Side-chain replacements in a minibinder against a DUF1259 protein

The target, a DUF1259 domain-containing protein from Bacillota (possibly one domain of it): MTTICRGFLLESIKMNGTDIPPSMGVSQAINFQTEGQKAATTGDFVLTANKVNPVVRTLKEYGIAVTALRSHMLTETPRLFFMHFWAVDNPDKLAYGLRKALGLTNTIM

The starting 79-residue binder: EIIKMSFKELLDLLASLGASNDADIKIMAASLYSYIGDDYNDDDEFEVSISKDKDSGSTIVNVSFTKNGKTRRAEFEFQ

The binder's second helix initially lay across target strand residues, including C5, I30 and F32, and the target helix running from P91 to L102. The binder's fourth strand touched target T3 and C5. Every structure and binding effect here was predicted by computation, not measured. Each mutant was built on the best design so far, the template, and compared with it.

1. A30→V with I36→L was predicted to reduce affinity. Binder A30 had rested against target P91, while loop residue I36 only grazed target R99. The mutant could not be placed reliably. Branched valine may have crowded P91, but neither replacement was tested alone.

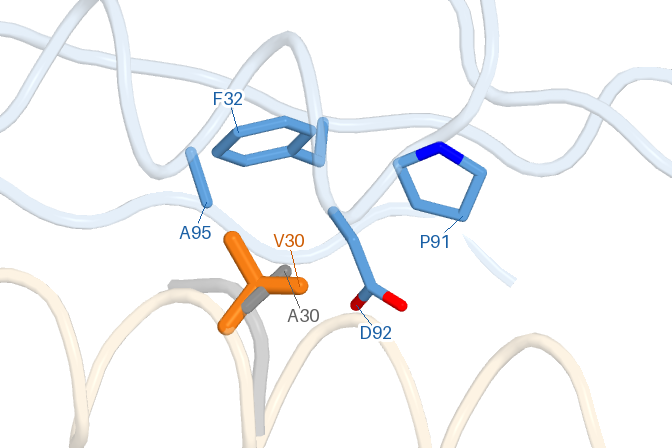
A30→V overlaid on the earlier pose near target F32, P91, D92 and A95, with the old side chain gray, the new one orange and target residues blue. In every panel, a dashed line is a polar contact in that particular model; the discussion ignores those that don't recur across predictions.

2. For K26→Q, M28→H and A30→W, the computed result was weaker binding. Binder K26 had formed a salt bridge with target D92, and M28 had touched target M1. No dependable complex emerged, though losing the charge and forcing a large ring beside target P91 were both plausible costs.

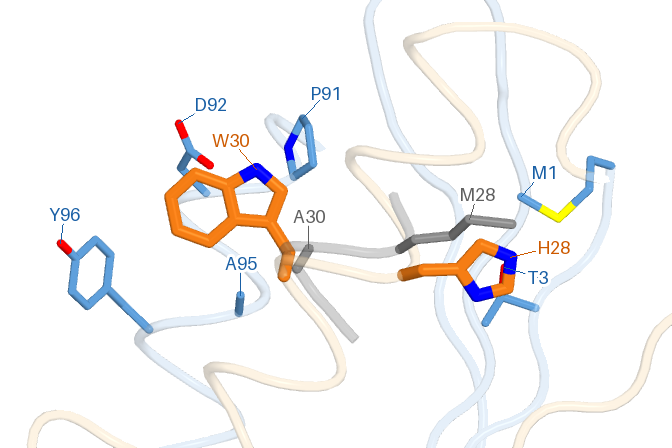
A30→W and M28→H overlaid on the earlier pose near target M1, T3, P91 and D92.

3. Our model estimated that A23→I with S34→A boosted binding. Binder A23 had hardly reached the target, whereas isoleucine met target Q37 and P91. Binder S34 had skirted a mostly hydrophobic patch; alanine settled against target F32 and hydrogen-bonded to target R99 through its backbone. Better nonpolar packing probably helped, and this mutant became the template.

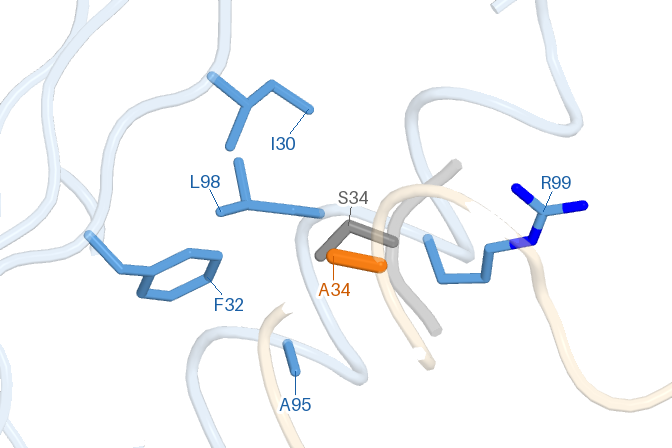
S34→A among target I30, F32, A95, L98 and R99.

4. With I27→Q and I36→Q, predicted binding strength fell far below the template's. Binder I27 had nestled among target M1, T34, A39 and P91, while I36 was peripheral. The new pose was uncertain, but a long polar amide may have suited the site at 27 poorly.

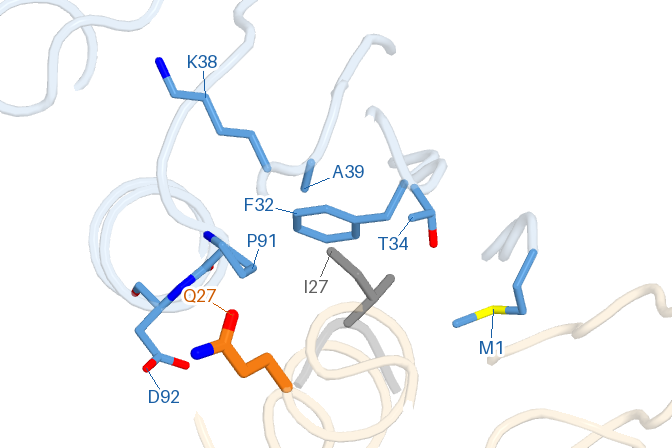
I27→Q overlaid on the earlier pose near target M1, F32, T34, A39 and P91.

5. The modeled complex suggested that Y35→K, R73→Q and E77→D loosened binding. Binder K35 kept tyrosine's contacts with target C5 and I30 and added a hydrogen bond to target T3, but lost the one to C5's backbone. Binder Q73 merely touched target M109, where arginine had paired backbones, while D77 paired with target T2. Placing a charge in nonpolar surroundings at 35 may have outweighed the gains.

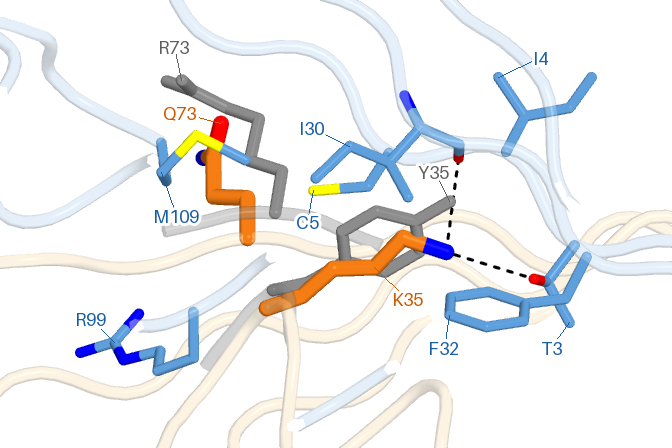
Y35→K and R73→Q with target T3, C5, I30, R99 and M109.

6. With I27→T, Y35→F and Q79→N, the binder was expected to bind better. Binder T27 lay against target F32 and hydrogen-bonded to target T34. Binder F35 gave up tyrosine's hydrogen bonds and met target F8, suggesting that the hydroxyl was dispensable. N79 only brushed the target's N-terminus. Binder I23 and A30 also gained packing, and all three replacements entered the template.

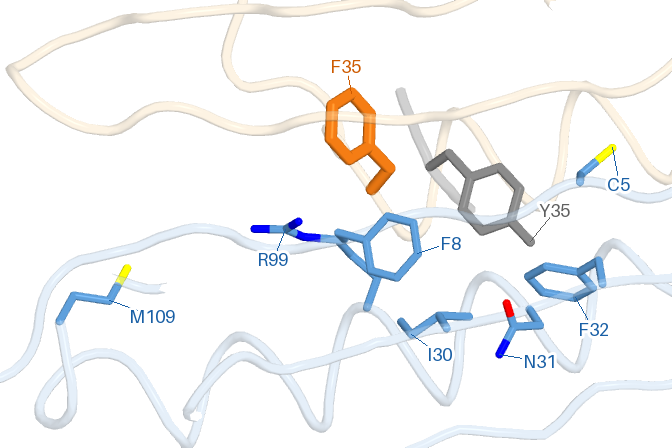
Y35→F near target C5, F8, I30 and F32.

7. The mutant combining A30→D, G37→Y and N79→Q was predicted to lose affinity sharply. Binder A30 had sat against target F32 and P91, while the other two positions made only glancing contact. No pose could be trusted. Aspartate beside nonpolar residues and near acidic target D92 was a likely liability.

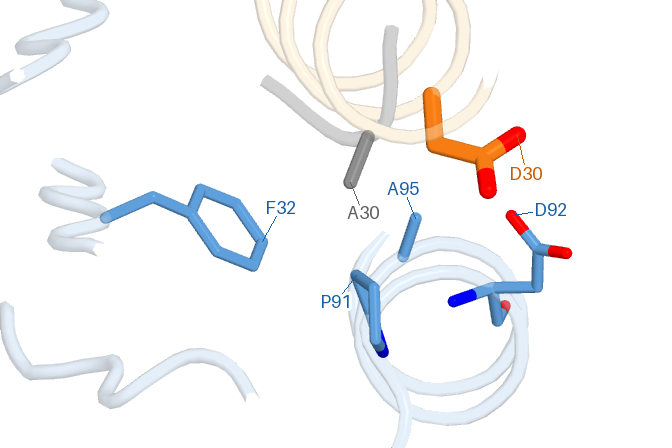
A30→D overlaid on the earlier pose near target F32, P91, D92 and A95.

8. Binding was computed to weaken with I23→T and S31→Y. The smaller binder T23 no longer reached target K38 or P91. Binder Y31 spread over target C5, R6, G7, I30 and F32 and bonded to the R6 and G7 backbones. Polar contacts appeared elsewhere, but binder T27 and A34 lost their hydrogen bonds to target T34 and R99. The ring's extra contacts apparently did not offset the losses.

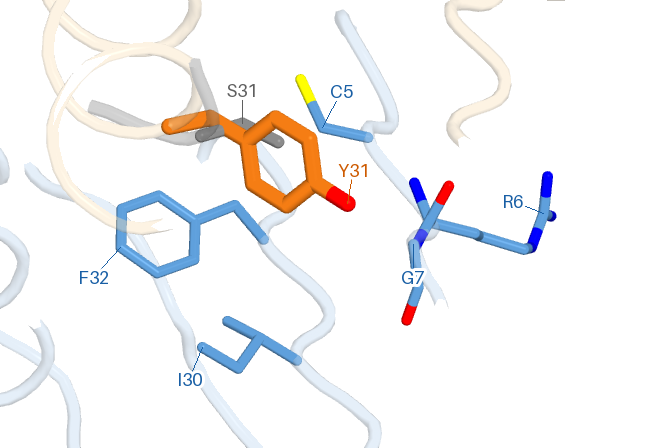
S31→Y beside target C5, R6, G7, I30 and F32.

9. Our model estimated that D24→F, S31→I and F35→W diminished binding. Binder F24 traded aspartate's hydrogen bond to target T34 for contact with target C5. Binder I31 retained only target F32, and W35 met target L9 instead of F8. The binder shifted and lost its backbone pairing between T71 and target L10, perhaps because three larger side chains could not fit the old arrangement.

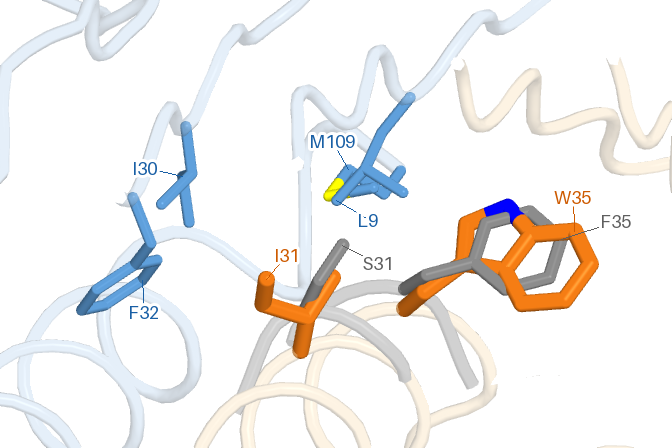
F35→W and S31→I near target L9, I30 and F32, with the old binder overlaid on the new pose.

10. For D24→E, K26→Y and F78→Y, modeled binding seemed far weaker than the template's. Binder Y26 gained a hydrogen bond to target D92, and Y78 moved from target T3 to M1. Binder E24 still touched target T34, but both it and T27 stopped hydrogen-bonding there, while binder A30 and S31 lost packing. The longer acid may have unsettled this stretch of helix.

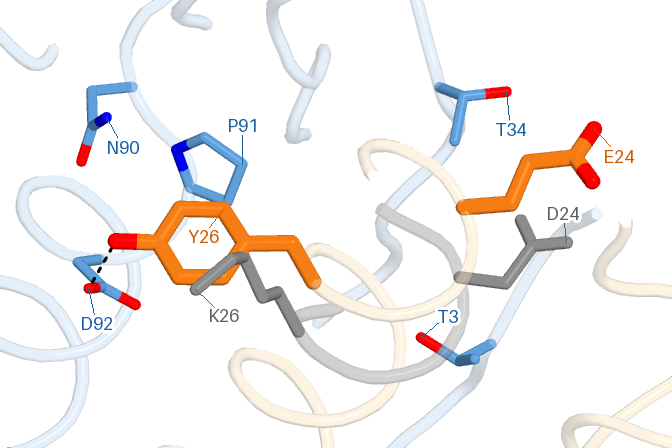
D24→E and K26→Y near target T3, T34, P91 and D92.

11. The model suggested that A30→V with A34→K greatly loosened binding, and it gave no reliable pose. Binder A30 had contacted target F32 and P91, and A34's backbone had bonded to target R99. Both alanines faced largely hydrophobic surface, which probably left little room for valine or a long, charged lysine.

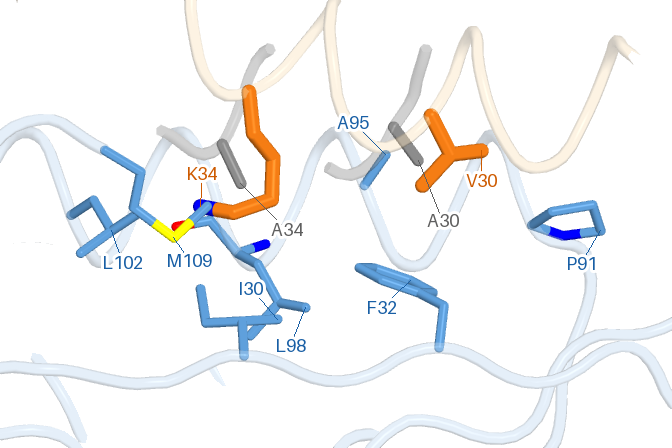
A34→K and A30→V near target I30, F32, P91, A95, L98 and L102.

12. With G37→P, R73→K and A74→S, the binder was expected to bind far better. Binder P37 bonded to target R99 through its backbone, and S74 made only light contact. The pose shifted, so binder position 73 paired backbones with target L10 instead of F8. Binder D24 gained a hydrogen bond to target T3 and K26 a salt bridge to target D92, although T27 and A34 lost hydrogen bonds. The new strand alignment, perhaps with a stiffer loop, may explain the gain. All three were carried forward.

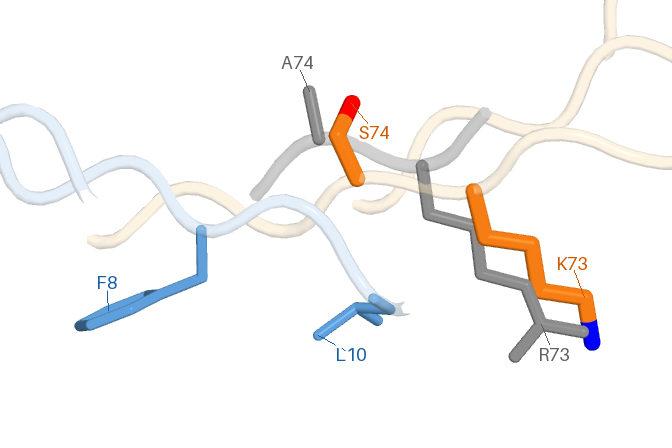
R73→K and A74→S beside target F8 and L10, with the old binder overlaid on the new pose.

13. N21→Q with K73→A was a strongly affinity-reducing change in the prediction. Binder N21 had only grazed target Q37. Binder A73 lost lysine's packing on target L10 and paired with F8 again. In the shifted pose, binder E75 lost its pairing with target F8 and K26 its salt bridge. Lysine's aliphatic stem may have helped hold the alignment.

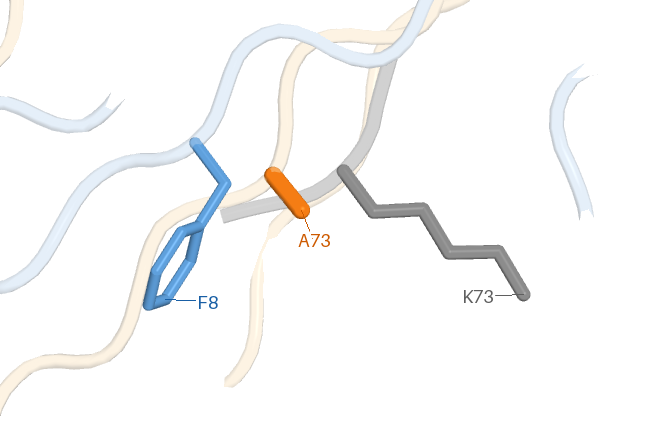
K73→A beside target F8, with the old binder overlaid on the new pose.

14. For T71→I and K73→P, the computed result was much weaker binding. Binder I71 scarcely reached target E11. Binder P73 still touched target L10 but lost the backbone hydrogen bond, as might be expected of a residue with no amide hydrogen. Binder D38 gained a salt bridge to target R99, while K26 lost its own to D92.

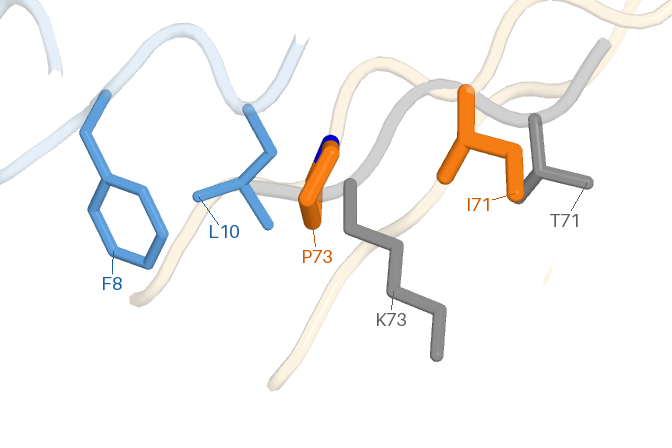
K73→P and T71→I near target F8 and L10, with the old binder overlaid on the new pose.

15. Our model estimated that F7→K with D44→A boosted binding, and both joined the template. Neither position had steadily touched the target, and binder K7 now sat near the like charge of target R99, so their own contacts did not explain the result. The benefit may have been indirect, since binder D38 gained packing and a salt bridge with R99.

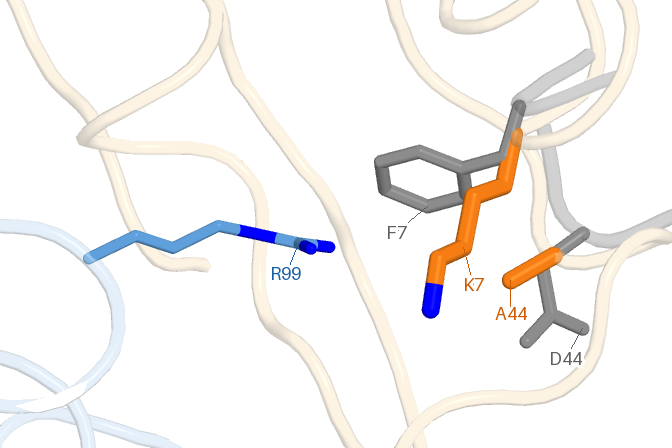
F7→K and D44→A shown with target R99.

16. With E75→R and F78→L, predicted binding strength was lower than the template's. Binder position 75 still paired with target F8 and touched L10, and 78 still lay on target C5. The contacts left the decline unexplained, though the charge reversal or the lost ring could have mattered.

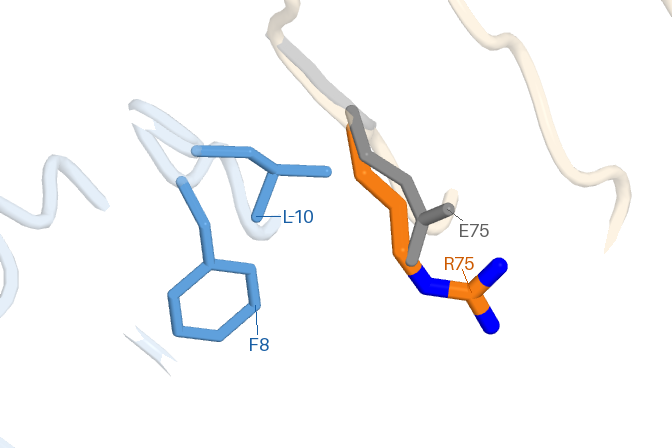
E75→R beside target F8 and L10.

The best design was mutant 15, which had a confidently modeled interface and was predicted to bind far better than the start: EIIKMSKKELLDLLASLGASNDIDIKTMAASLYAFIPDDYNDDAEFEVSISKDKDSGSTIVNVSFTKNGKTRKSEFEFN

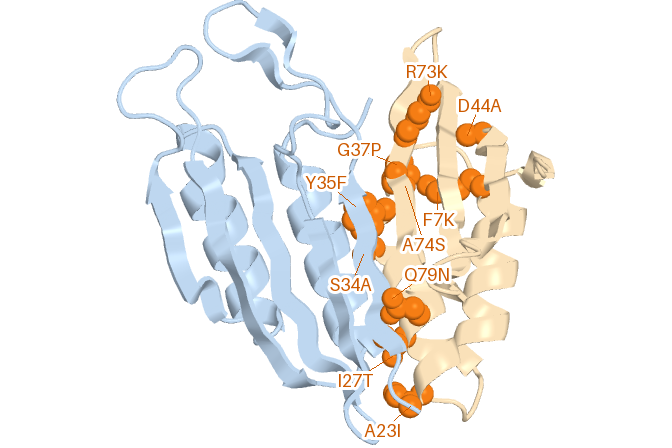
The final complex, with the target pale blue, the binder pale orange and side chains that differ from the start as orange spheres.

Because replacements always came in groups, preferences at single positions remained inferences. The predictions favored a binder strand running along the target's N-terminal strand, with binder K73, E75, E77 and N79 pairing backbones with target L10, F8, R6 and I4. Lysine at 73 and phenylalanine at 78 supplied packing, while alanine or proline at 73 accompanied large predicted losses.

On the binder's helix, the predictions favored isoleucine at 23 against target P91, small residues at 27, 30, 31 and 34 around target F32 and A95, and phenylalanine at 35 against target F8, L9, I30 and L102. Binder Y33, never varied, covered target A95, Y96 and R99. The polar anchors were binder D24 with target T3 and T34, K26 with target D92, and D38 and the neighboring loop backbone with target R99. They argued against enlarging 24, 30 or 31, putting charge at 30, 34 or 35, and disrupting the strand pairing.